The target was a YCII-related domain-containing protein from Actinomycetes: MQFALLYYYDPAVAGPTKEELLDWLAFDGAVRKAGAFVHEAGFHSASRARTVRVRDGKPATEQGGATGAPVLAGYYVIDVDTIEAAEGWAARIPTARYGAVEVRPIVQYDA

The starting antibody Fv, with heavy (H:) and light (L:) chains each numbered sequentially, was: VH: EVQLVQSGAEVKKPGSSVKVSCKASGGSISGYFVSWVRQAPGQGLEWMGVILAAINYINYAQKFQGRVTITADESTSTAYMELSSLRSEDTAVYYCARANDFRRFYSGFAYWGQGTLVTVSS VL: NFMLTQPHSVSESPGKTVTISCTRSSGNIGRNYVQWYQQRPGSAPTTVIYDNSKRPSGVPDRFSGSIDSSSNSASLTISGLKTEDEADYYCQSADYDAEAGVFGGGTKLTVL

Folding the sequences together gives this model.
């Protein structure tokens, strides 16, 4: 089964410490060695985002992300047997300690 | 735009050492993996090793273990590769390459240096 | 500990399409991102595909990358071939067990 791990950070927290970078290295390496890795993307700062809304048929664009803190920083897609296994991986993402990691099952269709 | 500028070509004798520099301009090497890759004349690309300076993470290809030393100076945004006990087989162009994300450990190079020719001859 | 195998050379006429393969010897190629680098004679490599199928800014959309799980291979496809595409092409993927970058042997593309 595939799961998205959406990781969020708190912009009030200083950037990654040396320890946090080591934990990122360990997480990314481990998920790939276990054969669970499918895909990932990291995002630029939310200050580079654009948010588009359509109201009364009119589009409007604003600078920045759709929400404030915690800010979506990126995601992994993993292939594991259960949501509990996915939660185990999510807990190892460093931003889980001060932000959040949202675990979402990905919709799949049988062939 | 990040540019990686390497030191000039070198001619070395067997048994000596060479140290090649790779300076980043318009960007940083801190927080990014910087790899060293070489290419012998008429041959393919060969990965030598990597540094992530922010955490002092360093790893070398097994073939070069014991002969290669990769270092960085974050204050000058410069990575270095030193290869010792040079042999004629070490004649090659040496490249530095930087990933665009810390999660691209050993591959996924976004920027390449111009290359440094090291010639090892008697 | 895997190898990436590429054909030694490929050739095709201007305006046509060529595909360069990159076959992984063991393990699932879909589990690690594949990059493609172009190297013109006398020049440093440049990145034409990263993360399997993405193009850096400035790389024409006639360059595309794909993964085929059934053959355990990656492919670089160049459509609308131009003489300036004549170069050596290398695939690359990470070996997380060996903690190393792995290059394919390279493919010389000749545009005739």
């Amino acid at each position: 089964m595939q799961f998205a791990l959406l990781y969020y950070y708190d912009p009030a927290v200083a950037g990654p410490t040396k320890e946090e970078l080591l934990d990122w290295l360990a997480f990314d390496g481990a998920v790939r060695k276990a054969g669970a890795f499918v895909h990932e993307a990291g995002f630029h700062s939310a200050s580079r985002a654009r948010t588009v809304r359509v109201r009364d048929g009119k589009p409007a664009t604003e600078q920045g992300g759709a929400t404030g803190a915690p800010v979506l920083a990126g995601y992994y897609v993993i292939d594991v047997d259960t949501i509990e296994a996915a939660e185990g991986w999510a807990a190892r993402i460093p931003t889980a300690r001060y932000g959040a990691v949202e675990v979402r099952p990905i919709v799949q269709y049988d062939a | 735009e990040v540019q990686l500028v390497q030191s000039g070509a070198e001619v070395k004798k067997p048994g000596s050492s060479v140290k090649v520099s790779c300076k980043a301009s318009g960007g940083s090497i801190s927080g990014y993996f910087v790899s060293w890759v070489r290419q012998a004349p008429g041959q393919g690309l060969e990965w030598m090793g990597v540094i992530l300076a922010a955490i002092n993470y360093i790893n070398y290809a097994q073939k070069f273990q014991g002969r290669v030393t990769i270092t960085a100076d974050e204050s000058t945004s410069t990575a270095y590769m030193e290869l010792s006990s040079l042999r004629s087989e070490d004649t090659a162009v040496y490249y530095c390459a930087r990933a665009n994300d810390f999660r691209r450990f050993y591959s996924g190079f976004a920027y390449w240096g111009q290359g440094t020719l090291v010639t090892v001859s008697s | 500990n895997f190898m990436l195998t590429q054909p030694h050379s490929v050739s095709e006429s201007p305006g046509k399409t060529v595909t360069i393969s990159c076959t992984r010897s063991s393990g699932n190629i879909g589990r690690n991102y594949v990059q493609w680098y172009q190297q013109r004679p006398g020049s440093a490599p440049t990145t034409v595909i990263y993360d399997n199928s993405k193009r850096p800014s400035g790389v024409p959309d006639r360059f595309s990358g794909s993964i085929d799980s059934s053959s355990n291979s990656a492919s670089l496809t160049i459509s609308g071939l131009k003489t300036e595409d004549e170069a050596d092409y290398y695939c690359q993927s990470a070996d997380y067990d060996a903690e190393a970058g792995v290059f394919g042997g390279g493919t010389k593309l000749t545009v005739l």

All structures and outcomes described here were computed, and none was measured in an experiment.

The first trial combined H:I55E, H:R103Y and L:Y33W, and scored below the starting design. The model could place neither antibody on the target with confidence, so no contacts were available to explain the difference. The starting design remained the current lead.

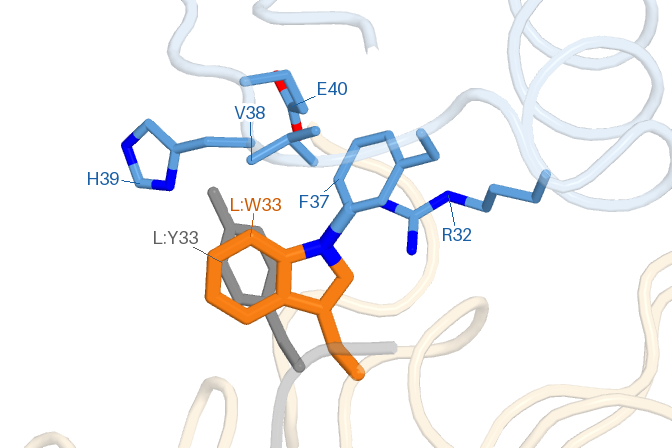
L:Y33W is shown with the old side chain in gray, the new one in orange, and target residues including Phe37, His39 and Glu40 in blue. These views use one predicted model apiece and draw its polar contacts as dashes; some don't hold up in repeat predictions, and the text doesn't count them.

With H:I55V and L:D97A, in the second trial, predicted binding was stronger. The antibody now took up a well-defined position, with H:Val55 in CDR-H2 resting against the target's helical residues Leu21 and Leu22, and L:Ala97 in CDR-L3 grazing target Lys33. Valine may have fitted the leucine pair better than the longer isoleucine, but neither substitution was tested alone. Both were carried forward in the current lead.

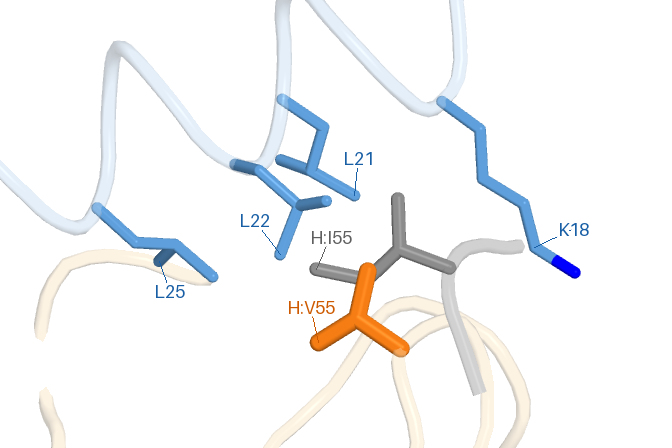
H:I55V is shown beside target Lys18, Leu21, Leu22 and Leu25.

The third trial introduced H:F102W, H:R103Q and L:R31H, which together were predicted to be very harmful. In the current lead, H:Phe102 of CDR-H3 lay against target Leu21, Trp24 and Leu25, while H:Arg103 and the CDR-L1 residue L:Arg31 formed salt bridges with target Glu40 and Asp79, respectively. The variant had no reliable binding geometry. Lost charge pairing or crowding by the larger indole could have been responsible.

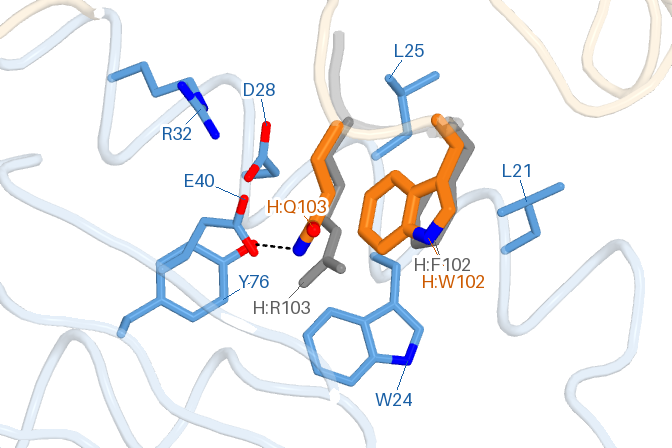
H:R103Q and H:F102W are shown with target Leu21, Trp24, Leu25, Asp28 and Glu40.

L:R31K, made alone in the fourth trial, scored far below the current lead. The arginine had both packed against target Asp79 and paired with its charge; with lysine, the model no longer settled on a complex. Because lysine is also positive, charge alone appeared insufficient. Arginine's longer reach and flat guanidinium group, well shaped to meet a carboxylate, probably mattered.

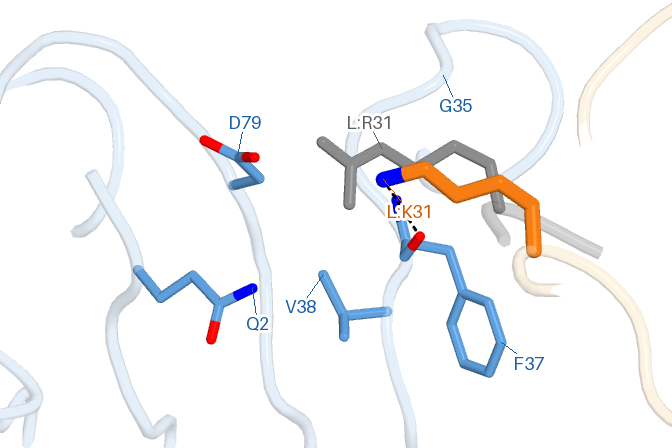
L:R31K is shown near target Gly35, Phe37 and Asp79.

In the fifth trial, H:R103V left the antibody less likely to bind, by the model. Besides its salt bridge to Glu40, the arginine had hydrogen-bonded to target Tyr7, leaned on Asp28 and made a backbone hydrogen bond with Arg32. The variant's placement was uncertain, but a short, nonpolar valine presumably could not replace the polar side-chain interactions.

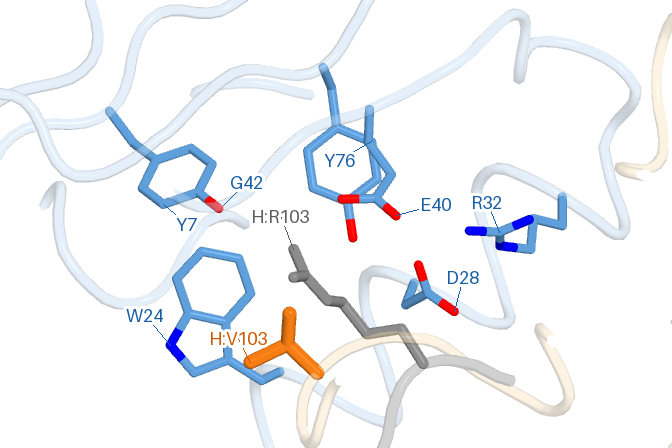
H:R103V is shown among target Tyr7, Asp28, Arg32 and Glu40.

The sixth trial brought together H:V55N, H:F105W and L:R31Y, and predicted binding was much weaker. These substitutions put a polar amide where valine had met target Leu21 and Leu22, enlarged the CDR-H3 ring that touched Leu25, and removed the positive partner of Asp79. No dependable complex emerged. Given the fourth trial, losing L:Arg31 could have been enough, although the other changes may have contributed.

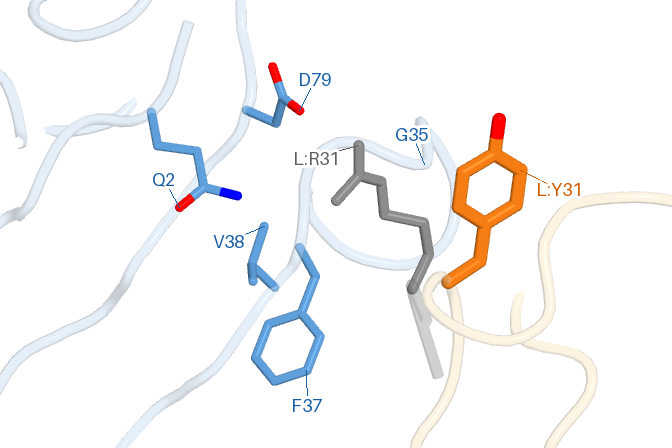
L:R31Y is overlaid on the current lead's pose, near target Gly35, Phe37 and Asp79.

H:L52I and L:E99K, paired in the seventh trial, were expected to hurt binding. H:Leu52 in CDR-H2 had contacted target Leu25, whereas L:Glu99 in CDR-L3 had no consistent partner. The variant could not be positioned reliably. Isoleucine branches closer to the backbone and may have disturbed the fit, but an effect of the light-chain charge reversal could not be excluded.

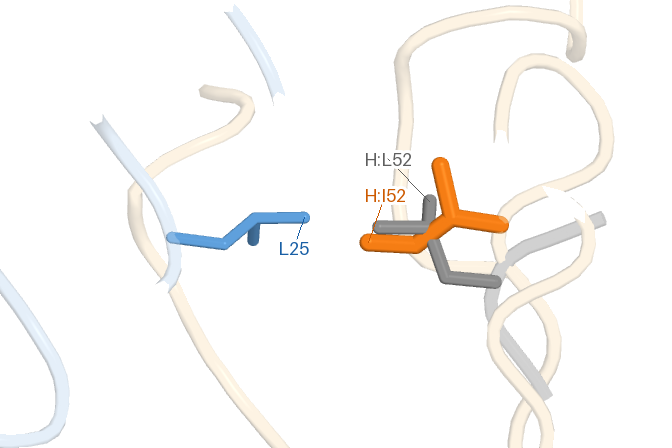
H:L52I is shown next to target Leu25.

The eighth trial, comprising H:A54M, L:Y33D and L:Y96E, scored far below the current lead. H:Ala54 had made a backbone hydrogen bond with target Lys18. L:Tyr33 had lain against target Phe37 and His39, hydrogen-bonding to His39 and the backbone of Glu40, while L:Tyr96 had covered the target's helical Gly29, Arg32 and Lys33. Exchanging broad rings for small carboxylates probably sacrificed this packing, though the variant gave no trustworthy structure and the individual effects could not be separated.

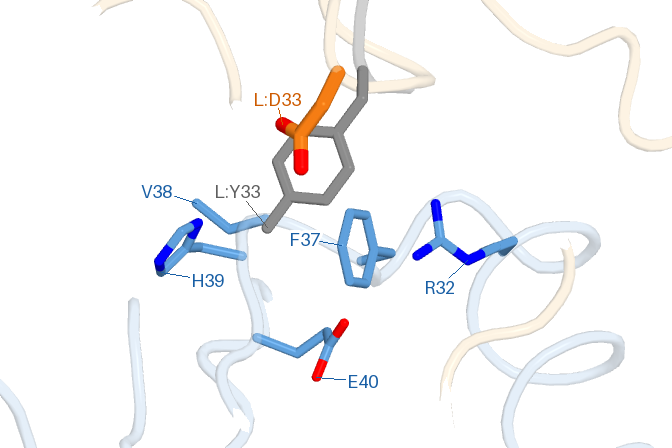
L:Y33D is shown with target Phe37, His39 and Glu40.

For H:L52S, H:D101R and L:Y33L, in the ninth trial, the model judged binding much less likely. H:Asp101 in CDR-H3 had sat near the similarly charged target Glu40, so arginine might in principle have relieved a repulsion. Any such benefit may have been outweighed by the loss of leucine against target Leu25 and of the tyrosine's ring and hydroxyl near His39. The new complex was too uncertain to decide the matter.

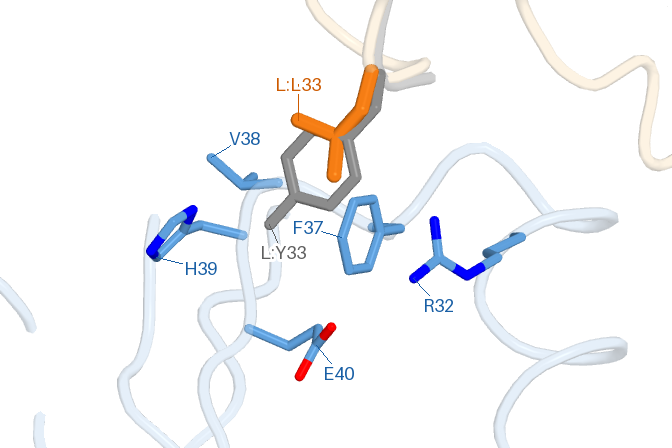
L:Y33L is shown beside target Phe37, Val38, His39 and Glu40.

The tenth trial made L:R31K, L:Y33G and L:A100T, a combination predicted to be very harmful. L:Ala100 had no regular contact with the target, but the other substitutions repeated the lysine change near Asp79 and removed the side chain that met Phe37 and His39. The model again found no convincing arrangement, consistent with a dependence on CDR-L1.

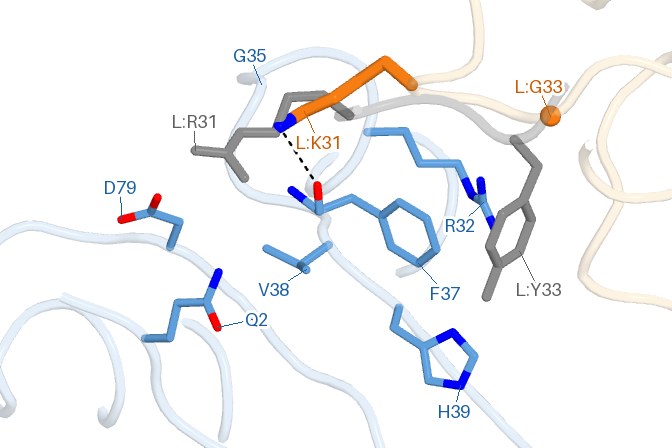
L:R31K and L:Y33G are shown with target Gly35, Phe37, His39 and Asp79.

In the eleventh trial, L:G30A and L:A97L were predicted to be harmless, scoring about level with the current lead. L:Ala30 only brushed target Phe37 and Val38, as glycine had. L:Leu97 made fuller contact with target Lys33 than alanine had, yet the pair brought no net gain. Neither substitution was kept.

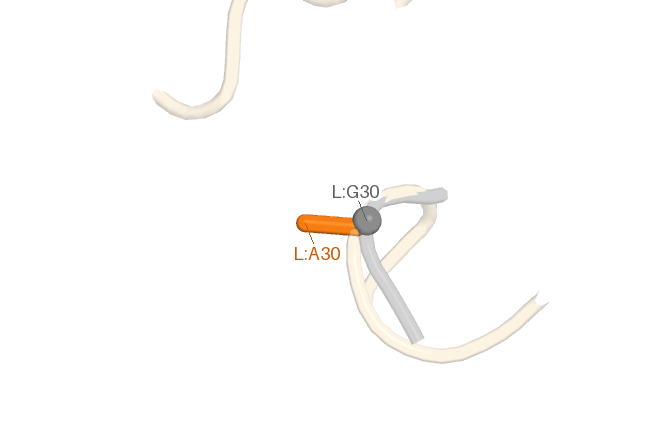
L:G30A is shown with no target residue close enough to be drawn.

H:F105E, the sole substitution of the twelfth trial, scored far above the current lead. The phenylalanine had rested on target Leu25, whereas the glutamate made no persistent contact with the target, so the contacts did not explain the gain. One possibility was that an acidic residue next to H:Arg103 and H:Arg104 favored a suitable conformation of CDR-H3. This variant became the current lead.

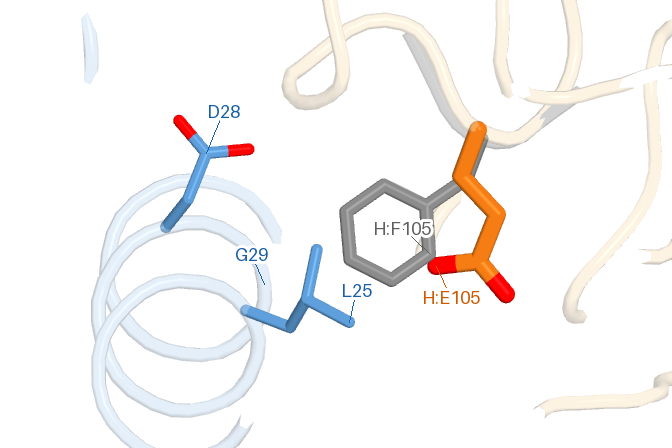
H:F105E is shown near target Leu25, Asp28 and Gly29.

The thirteenth trial tested H:R104G, and predicted binding became much weaker. The arginine had formed a salt bridge with target Glu40 despite lying near the positive Arg32. Glycine gained a backbone hydrogen bond to target Asp28, but the salt bridge disappeared, as did the backbone hydrogen bond between H:Arg103 and target Arg32. The charge pair was apparently worth more than the nearby repulsion cost, and glycine may also have loosened the loop. H:Arg104 was retained.

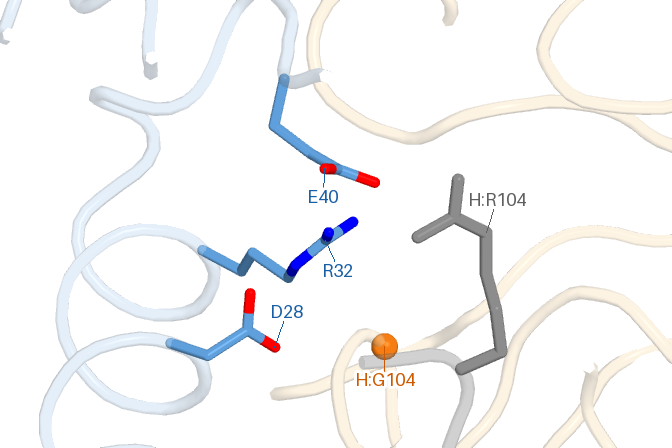
H:R104G is shown with target Asp28, Arg32 and Glu40.

Together, H:G31Y, H:F33A and L:Y96F in the fourteenth trial were expected to help. In CDR-H1, H:Tyr31 reached target Leu21, where glycine had contributed no lasting contact, while H:Ala33 gave up the phenylalanine's contact with Leu25. L:Phe96 still covered target Gly29, Arg32 and Lys33, suggesting that this packing did not need the hydroxyl.

Contacts also shifted in CDR-H3. H:Arg103 gained packing against target Trp24 and a hydrogen bond to Tyr76 but lost its backbone bond with Arg32; H:Phe102 left Trp24, and H:Glu105 came to lie against Leu25. No single substitution could be credited, and all three were carried forward.

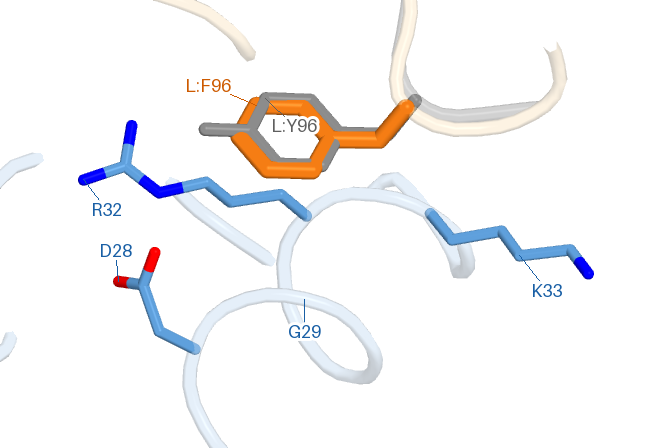
L:Y96F is shown beside target Asp28, Gly29, Arg32 and Lys33.

The best design of the series carried H:G31Y, H:F33A, H:I55V, H:F105E, L:Y96F and L:D97A. It scored far above the starting design and had a confidently predicted interface. Its sequence was: VH: EVQLVQSGAEVKKPGSSVKVSCKASGGSISYYAVSWVRQAPGQGLEWMGVILAAVNYINYAQKFQGRVTITADESTSTAYMELSSLRSEDTAVYYCARANDFRREYSGFAYWGQGTLVTVSS VL: NFMLTQPHSVSESPGKTVTISCTRSSGNIGRNYVQWYQQRPGSAPTTVIYDNSKRPSGVPDRFSGSIDSSSNSASLTISGLKTEDEADYYCQSADFAAEAGVFGGGTKLTVL

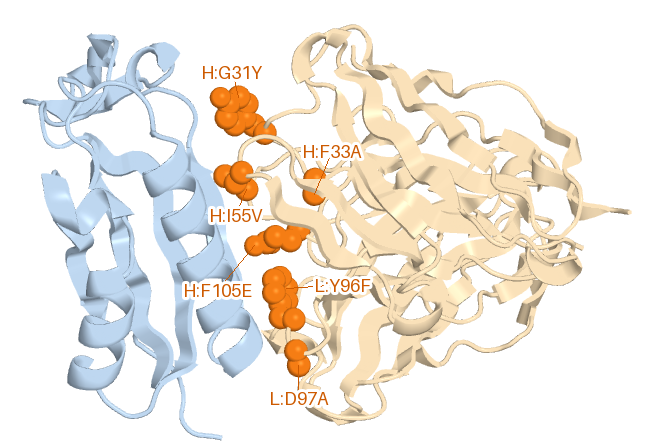
The whole final complex is shown with the target in pale blue, the binder in pale orange and the side chains that differ from the start as orange spheres.

Overall, the predictions favored a binder that met the target's acidic residues with arginine: L:Arg31 at Asp79, and H:Arg103 and H:Arg104 at Glu40. Each was supported by a substitution made alone. They also favored nonpolar or aromatic cover over the helical patch of Leu21, Leu22 and Leu25, supplied by H:Tyr31, H:Leu52, H:Val55 and H:Phe102. A hydrogen-bonding tyrosine at L:33, against target Phe37 and His39, and an aromatic ring at L:96, over Gly29, Arg32 and Lys33, completed the interface, although these packing preferences rested on combined substitutions. At H:105, glutamate was strongly preferred to phenylalanine, even though it ended up near target Asp28.

By the model, the clearest changes to avoid were replacements of those arginines, including lysine at L:31. Combinations that replaced L:Tyr33 or H:Leu52, or put a polar residue at H:55, were also disfavored.